# Side-chain substitutions in a minibinder against a halobacterial universal stress protein

The surface this binder covers has an exposed β-strand at its center. On one side lies a hydrophobic patch built around phenylalanines, and on the other a helix bearing acidic and nonpolar side chains. It belongs to a nucleotide-binding universal stress protein of the UspA family, from Halobacteria.

Target sequence: MAIVAAIDDSDRAATVLAEAQTLAADLDEELHAIHVLERSELVEVLEKDVEGQDLTDNYEVQQVGENLVDRALDNSDPEPNISVRVGDPGTEIAAYADDEEARYVVIGGRQRSPTGKALFGSVTQDVIFDSPAPVINVAIE

The binder has 74 residues. Its first strand pairs with the target's strand, its first helix rests on the hydrophobic patch, and its second strand and loops add contacts around them.

Starting binder sequence: GKLVPKKKAQERAQEVVQVFVDSGLRLLVFHDRKVGDNYELSFRILPFPRVEGVPEKLKKFNKEFEKLVKKWNQ

Structure prediction before any mutation:
């Protein structure tokens, strides 16, 4: 089974990955990091590649995930299995969790408004309600 | 948990997260159940020994959560 950390390009990724690393180590499970590129983001990447559509595009897509993890982790123990999917984040995270037989999905969302109220975005809501595995929401200060 | 439409389940989940964050706890687990177009919101708090004052924080959470349940049942 796996611990699946869902990360984005935000300051929250480090906290999510750190909690997922601790959990995976404590439970003796594999650690997976998933990032989902929305279709609009993919179109931007492909246009920069001068319409290259083959292995180059796949390499650049994987590099997005690897760069996110590199920026977020200060240490690599345990190092996650990194996957990048393209599509709707909630849908792709739920499908990935099903494919990997996730024990937990770990997410962190924006949890403060300007007035200090806890809020979470549409991706976090979609994951909470669509995930086949229990979803751990990591409180982010 | 009671089955409610998705929009109401989302509102309730957000209220639970608020109480959770305000209580200083770190790991809130959701494992909701969908039945047709409705959802049963279900959650638990993982004990996390690396957080100081977990029993006190759980007591604070439970007190505020009871207020939410009372509100939801009005």
């Amino acid at each position: 089974m796996a611990i699946v950390a869902a990360i984005d390009d935000s300051d929250r990724a480090a906290t999510v990955l750190a909690e997922a690393q601790t959990l995976a180590a404590d439970l003796d499970e594999e650690l997976h990091a998933i990032h989902v590129l929305e279709r609009s983001e993919l179109v931007e990447v492909l246009e920069k590649d001068v319409e290259g559509q083959d292995l180059t595009d796949n390499y650049e897509v994987q590099q997005v995930g690897e760069n996110l993890v590199d920026r977020a982790l200060d240490n690599s123990d345990p190092e996650p299995n990194i996957s990048v999917r393209v599509g709707d984040p909630g849908t792709e995270i739920a499908a990935y969790a099903d494919d990997e037989e996730a024990r937990y999905v770990v997410i962190g969302g924006r949890q403060r408004s300007p007035t200090g109220k806890a809020l979470f975005g549409s991706v976090t809501q979609d994951v909470i309600f669509d995930s086949p595995a229990p979803v751990i929401n990591v409180a982010i200060e | 948990g009671k089955l409610v439409p998705k929009k109401k389940a989302q509102e309730r989940a957000q209220e639970v997260v608020q109480v959770f964050v305000d209580s200083g706890l770190r790991l809130l687990v959701f494992h909701d159940r969908k039945v047709g177009d409705n959802y049963e919101l279900s959650f638990r708090i993982l004990p996390f020994p690396r957080v100081e004052g977990v029993p006190e924080k759980l007591k604070k959470f439970n007190k505020e959560f009871e207020k939410l349940v009372k509100k939801w049942n009005q």

All structures and binding effects here are computed predictions, and experiments might tell a different story. Each round makes one substitution in the parent, meaning the best design so far, and is judged against it.

## Round 1: phenylalanine 30 to isoleucine

What happens when an aromatic ring in the binder's first strand gives way to a smaller, branched side chain?

Result: The design ranks far better and becomes the parent. Like phenylalanine, Ile30 touches the target's Ile128 and shares a backbone hydrogen bond with its Val135. Contacts shift elsewhere: binder Lys6, Phe20 and Leu27 now reach target Phe129, Ala139 and Glu19, respectively, while binder Gln10, Ala13 and Val29 lose some packing. Isoleucine favors strands and takes less room, which may let the whole interface settle differently.

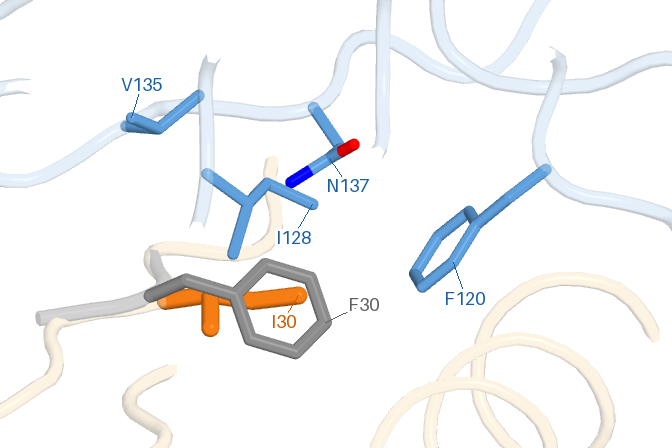
Phenylalanine 30 (gray) to isoleucine (orange), with target Phe120, Ile128, Val135 and Asn137 in blue. Throughout, dashed lines are the polar contacts of just the one model drawn; the text follows the consensus of the predictions, so the two can differ.

## Round 2: arginine 50 to asparagine

How much does the positive charge at this binder loop position matter?

Result: The substitution is predicted to be tolerated, and the parent stays. Arg50 forms a salt bridge with the target's Glu19, whereas Asn50 finds no lasting partner. The bridge seems dispensable, perhaps because binder Arg26 also pairs with that glutamate.

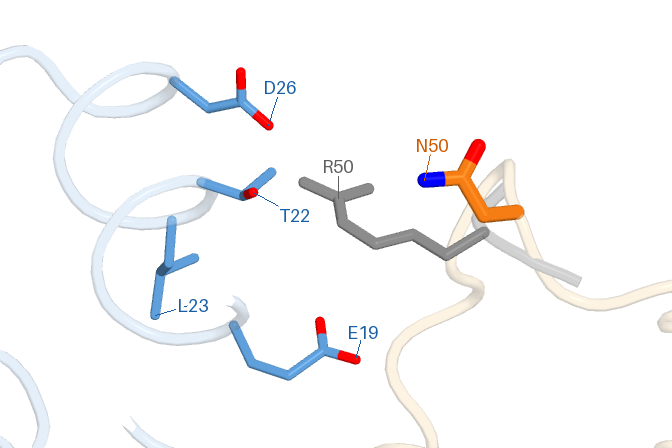
Arginine 50 to asparagine, with target Glu19, Thr22, Leu23 and Asp26.

## Round 3: alanine 9 to glutamate

What does a longer, acidic side chain do at this point in the binder's first helix?

Result: It is predicted to be severely damaging and is dropped. Ala9 lies against the target's Phe129. Glu9 still does, and binder Val21 even gains contact with target Arg112. The likely trouble is added bulk, and possibly charge, where a methyl group meets an aromatic ring.

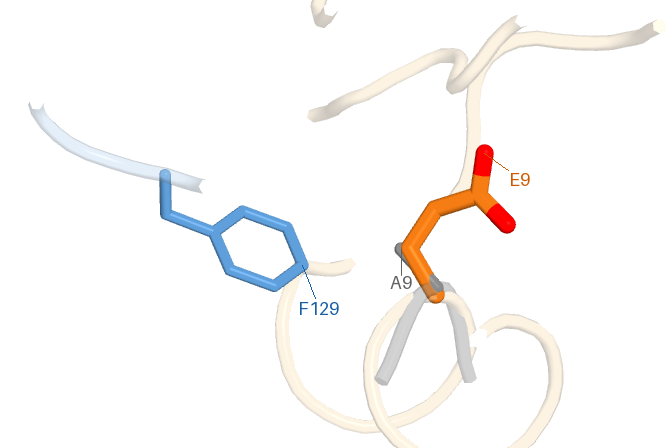
Alanine 9 to glutamate, beside target Phe129.

## Round 4: leucine 27 to phenylalanine

How does the start of the binder's first strand respond to an aromatic ring?

Result: This variant ranks worse, so leucine stays. Both side chains touch the target's Glu19, Ile136 and Val138. Nearby, binder Leu46 loses target Ile136 as binder Val29 picks it up, and binder Phe48 meets target Asp26. The ring appears to fit only by rearranging its neighbors.

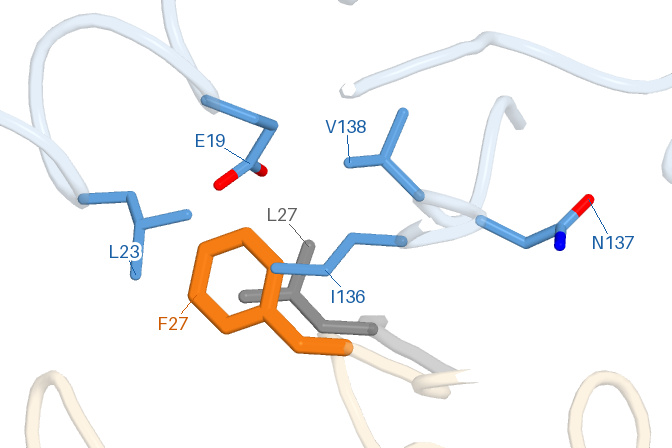
Leucine 27 to phenylalanine, with target Glu19, Ile136 and Val138.

## Round 5: leucine 27 to tryptophan

What about a larger ring that can also donate a hydrogen bond?

Result: Tryptophan is expected to reduce affinity and is not kept. It hydrogen-bonds to the target's Glu19, reaches its Thr22 and Leu23 and retains Ile136, but gives up leucine's contact with Val138. Leaning toward the target's helix apparently does not make up for a poorer fit along its strand.

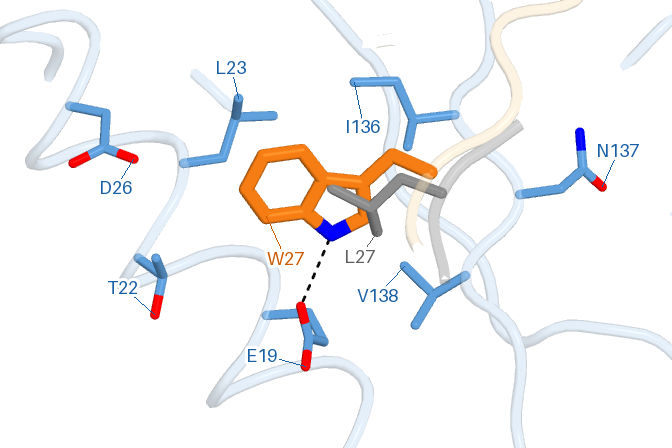
Leucine 27 to tryptophan, with target Glu19, Thr22, Leu23, Ile136 and Val138.

## Round 6: alanine 9 to valine

How does a modestly larger, uncharged residue fare at this helix position?

Result: It ranks far worse, and alanine remains. Val9 keeps the contact with the target's Phe129, but binder Lys6 loses its own contact with that ring. Since valine and glutamate both fare badly, size is a more plausible shared cause than charge. Valine's low helix propensity may add to the cost.

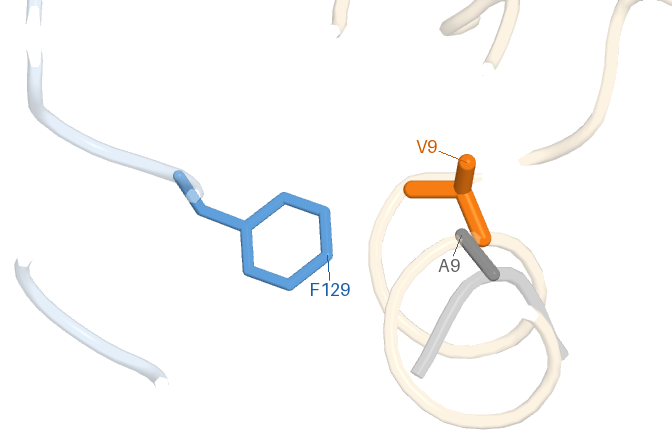
Alanine 9 to valine, beside target Phe129.

## Round 7: glutamine 10 to methionine

One residue along the helix, what comes of trading an amide for a nonpolar chain?

Result: The ranking hardly moves, and the parent stands. Gln10 hydrogen-bonds to the target's Gln125 and touches its Phe129. Met10 rests against both without the hydrogen bond, while binder Leu41 slips off Phe129. The gains and losses may roughly cancel.

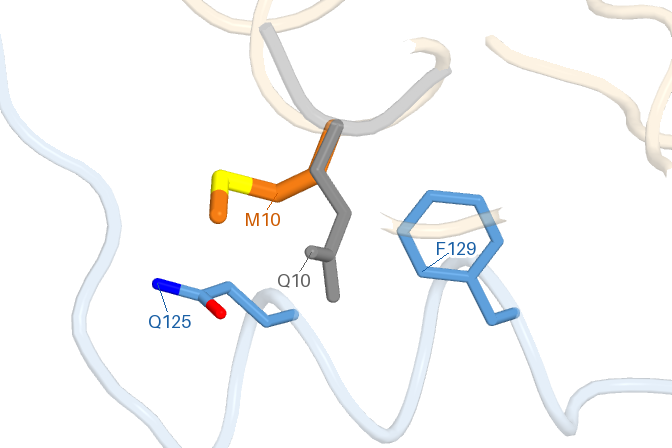
Glutamine 10 to methionine, with target Gln125 and Phe129.

## Round 8: glutamine 18 to lysine

What does a positive charge do where the binder's helix faces a target loop?

Result: Lysine is predicted to be tolerated but is not adopted. It still touches the target's Ala118, though it loses glutamine's hydrogen bond to that backbone and sits near the like-charged target Arg112. The bond from binder Gln10 to target Gln125 also disappears. These contacts do not explain the absence of a penalty.

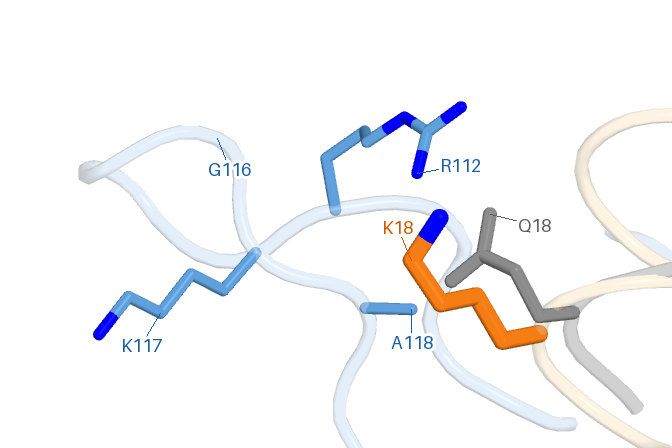
Glutamine 18 to lysine, with target Arg112, Lys117 and Ala118.

## Round 9: isoleucine 30 to valine

Does it matter if this strand residue is one carbon smaller?

Result: Predicted affinity is about the same, and isoleucine stays. Val30 preserves both the packing against the target's Ile128 and the backbone bond to its Val135. This suggests that a compact, β-branched shape matters more than the extra carbon.

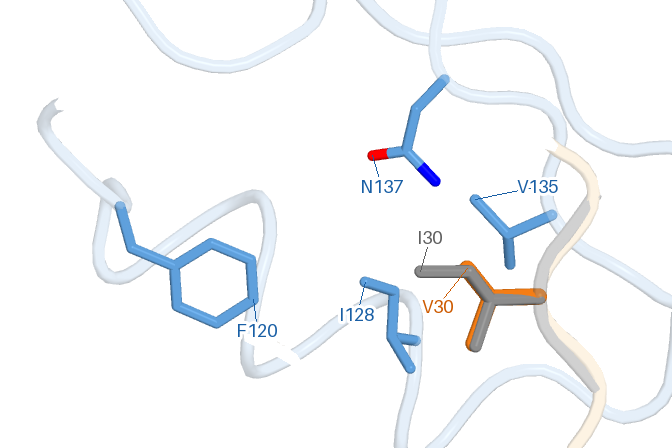
Isoleucine 30 to valine, with target Phe120, Ile128 and Val135.

## Round 10: leucine 27 to valine

How does valine fare three residues earlier in the same strand?

Result: Here it is expected to reduce affinity sharply, and it is discarded. Leu27 nestles against the target's Glu19, Ile136 and Val138, whereas Val27 only grazes Glu19, Ile136 and Asn137. Binder Leu46 also loses Ile136. Valine seems too short for a space in which the aromatic rings seem too bulky.

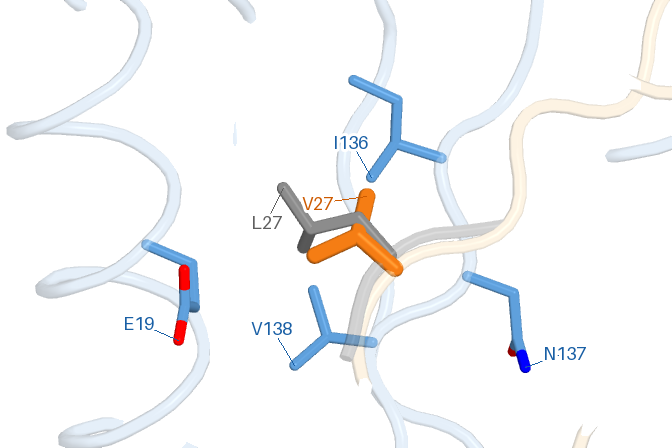
Leucine 27 to valine, with target Glu19, Ile136, Asn137 and Val138.

## Round 11: leucine 46 to isoleucine

What follows from moving a side chain's branch point in the binder's second strand?

Result: The variant ranks level with the parent, which is retained. Either isomer lies against the target's Ile136, so this contact appears to accept some variation in hydrophobic shape.

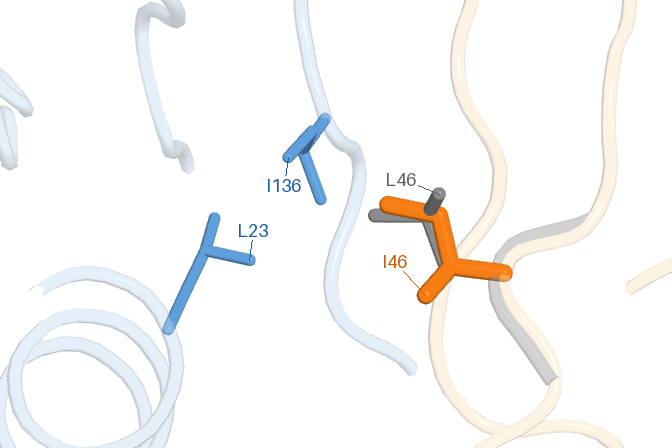
Leucine 46 to isoleucine, with target Leu23 and Ile136.

## Round 12: arginine 26 to aspartate

What if the charge is reversed in the loop leading into the binder's first strand?

Result: The reversal is predicted to be damaging, so arginine stays. The backbone hydrogen bond to the target's Ala139 survives, but the salt bridge with its Glu19 gives way to neighboring negative charges. Lost attraction and added repulsion probably both contribute.

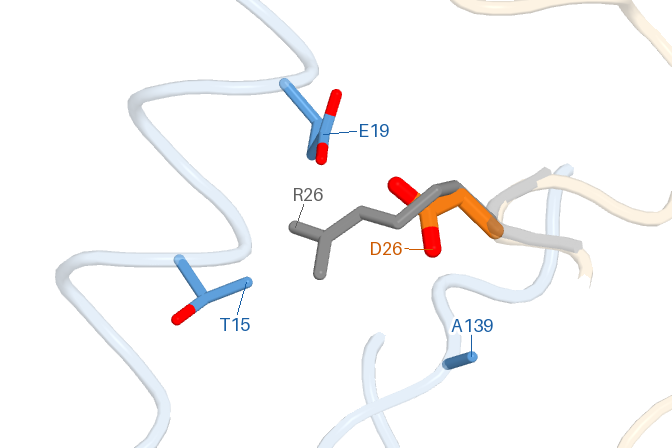
Arginine 26 to aspartate, with target Thr15, Glu19 and Ala139.

## Round 13: aspartate 32 to alanine

Farther along the first strand, what is the effect of removing a carboxylate?

Result: The substitution is expected to enhance affinity and is carried forward. Asp32 only brushes the target's Ile128, Phe129 and Ser131, while Ala32 settles against Ile128 and Phe129. Binder Val21 also gains packing and a backbone hydrogen bond with target Arg112. A methyl group plausibly suits this hydrophobic patch better than a charge that prefers water.

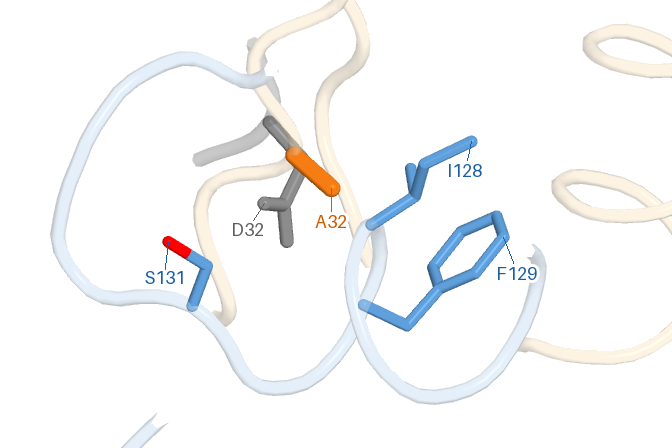
Aspartate 32 to alanine, with target Ile128, Phe129 and Ser131.

## Round 14: phenylalanine 48 to serine

What happens when a small hydroxyl replaces a ring in the loop after the binder's second strand?

Result: Serine is predicted to be advantageous, and this variant becomes the parent. Phe48 lies against the target's Leu23 and Asp26; Ser48 instead hydrogen-bonds to its Glu19. Binder Arg26 gains packing with target Glu19 and Val138, and binder Pro49 with target Thr22. The smaller, polar residue may let the loop fit this acidic helix more closely.

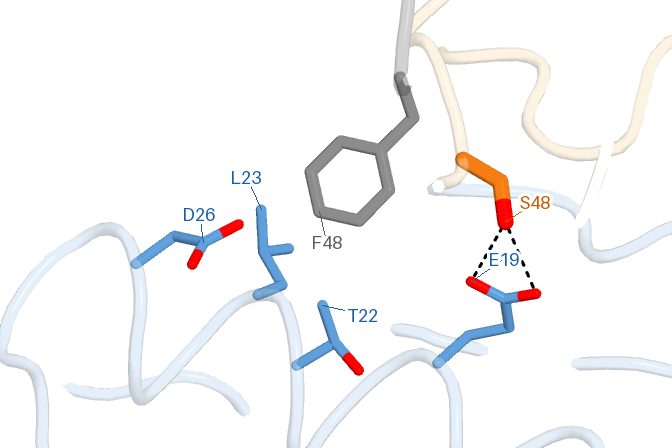
Phenylalanine 48 to serine, with target Glu19, Thr22, Leu23 and Asp26.

## Round 15: leucine 28 to lysine

How does a long, charged side chain behave within the binder's paired strand?

Result: It ranks worse and is set aside. Lys28 keeps leucine's backbone pairing with the target's Asn137 and adds side-chain packing and a hydrogen bond there. Binder Val17 gains target Ala118, but the side chain of binder Arg26 loses its bond to the backbone of target Ala139. That loss, or the cost of partly burying a charge, may outweigh the gains.

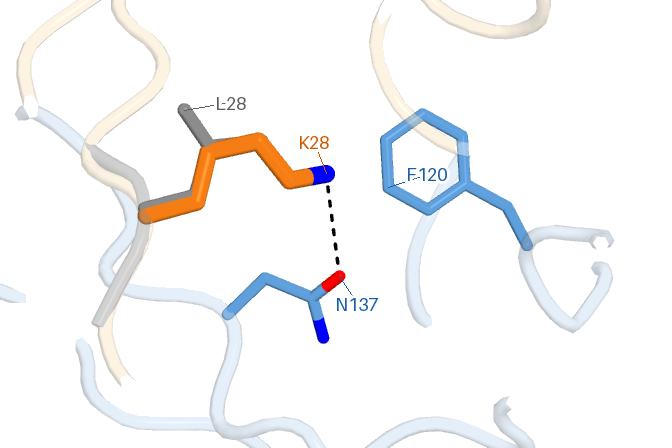
Leucine 28 to lysine, with target Phe120 and Asn137.

## Round 16: valine 17 to aspartate

What does an acid do where the binder's helix meets the target's Phe120?

Result: It is predicted to be tolerated, leaving the parent in place. Asp17 touches Phe120 as valine does and adds a hydrogen bond to target Asn137. This may offset the hydrogen bonds lost from binder Gln14 to target Ala118 and from the backbone of binder Leu28 to the Asn137 side chain.

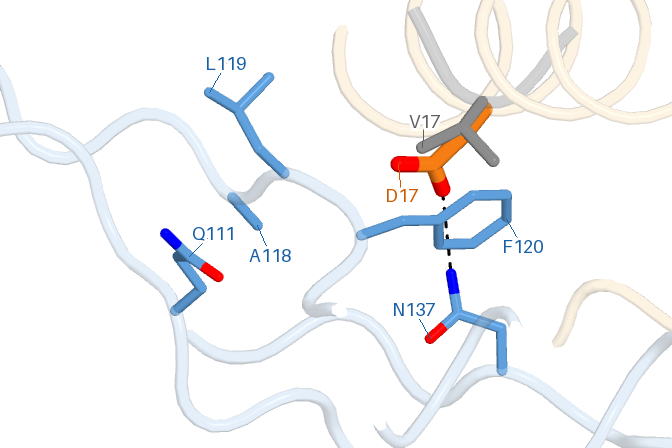
Valine 17 to aspartate, with target Ala118, Phe120 and Asn137.

## Round 17: isoleucine 30 to valine

With Ala32 and Ser48 now in the parent, how does this substitution compare?

Result: Once again the two rank about equally, and isoleucine is kept. Contacts with the target's Ile128 and Val135 persist, although binder Leu28 loses a hydrogen bond to target Asn137. The two β-branched residues look interchangeable in both backgrounds.

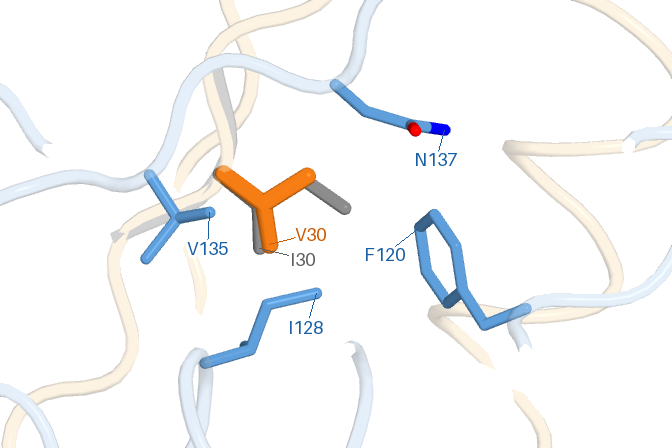
Isoleucine 30 to valine, with target Ile128, Val135 and Asn137.

## Round 18: glutamine 14 to asparagine

What comes of shortening an amide side chain in the binder's first helix?

Result: Little change in affinity is expected, and the parent stays. Gln14 hydrogen-bonds to the target's backbone at Ala118 and Phe120. Asn14 instead touches target Leu119 and bonds to target Gln125, while binder Val17 gains Ala118. One set of partners seems to serve about as well as the other.

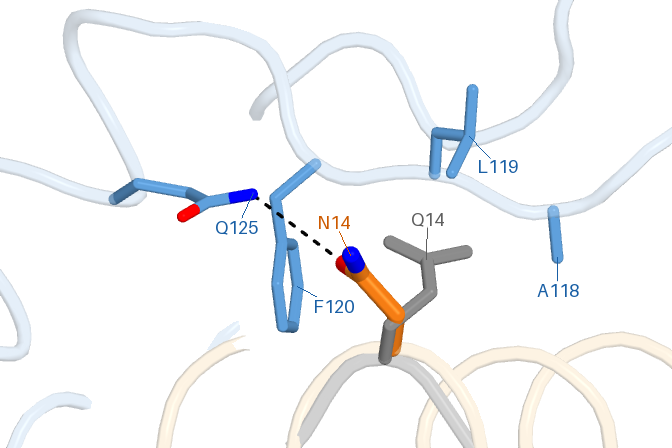
Glutamine 14 to asparagine, with target Ala118, Leu119, Phe120 and Gln125.

## The design with Ile30, Ala32 and Ser48

The best design overall carries phenylalanine 30 to isoleucine, aspartate 32 to alanine and phenylalanine 48 to serine. It ranks far better than the start, and its interface is predicted with confidence.

Final binder sequence: GKLVPKKKAQERAQEVVQVFVDSGLRLLVIHARKVGDNYELSFRILPSPRVEGVPEKLKKFNKEFEKLVKKWNQ

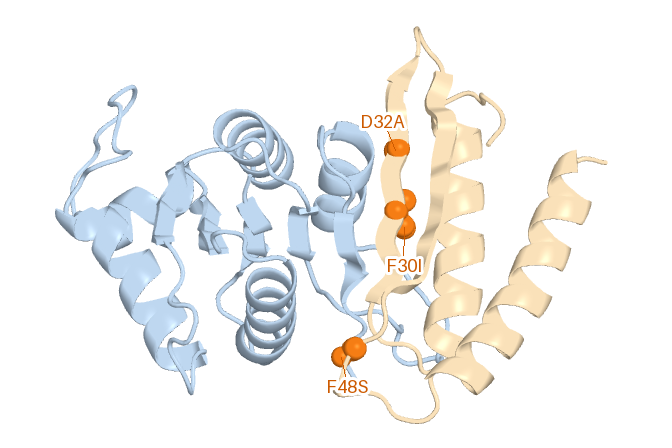
The final complex, with the target pale blue, the binder pale orange and the side chains that differ from the start as orange spheres.

## What does this target want from a binder?

Along the target's strand, the predictions favor backbone pairing from binder positions 26, 28 and 30 to Ala139, Asn137 and Val135. Position 30 does best with isoleucine or valine. Position 27 prefers leucine, with aromatic rings ranking worse and valine far worse, and position 28 prefers leucine to lysine.

Around the target's Ile128 and Phe129, they favor small, nonpolar side chains at binder positions 9 and 32. Alanine suits both, and enlarging position 9 to valine or glutamate carries a large predicted cost.

Near the target's Glu19, they favor a positive charge at binder position 26 and a small hydrogen-bonding residue at 48. Aspartate at 26 or 32 and phenylalanine at 30 or 48 are best avoided.

Binder positions 10, 14, 17, 18, 46 and 50 each accept the one alternative tried, so the predictions leave more freedom there, even though all of them touch the target.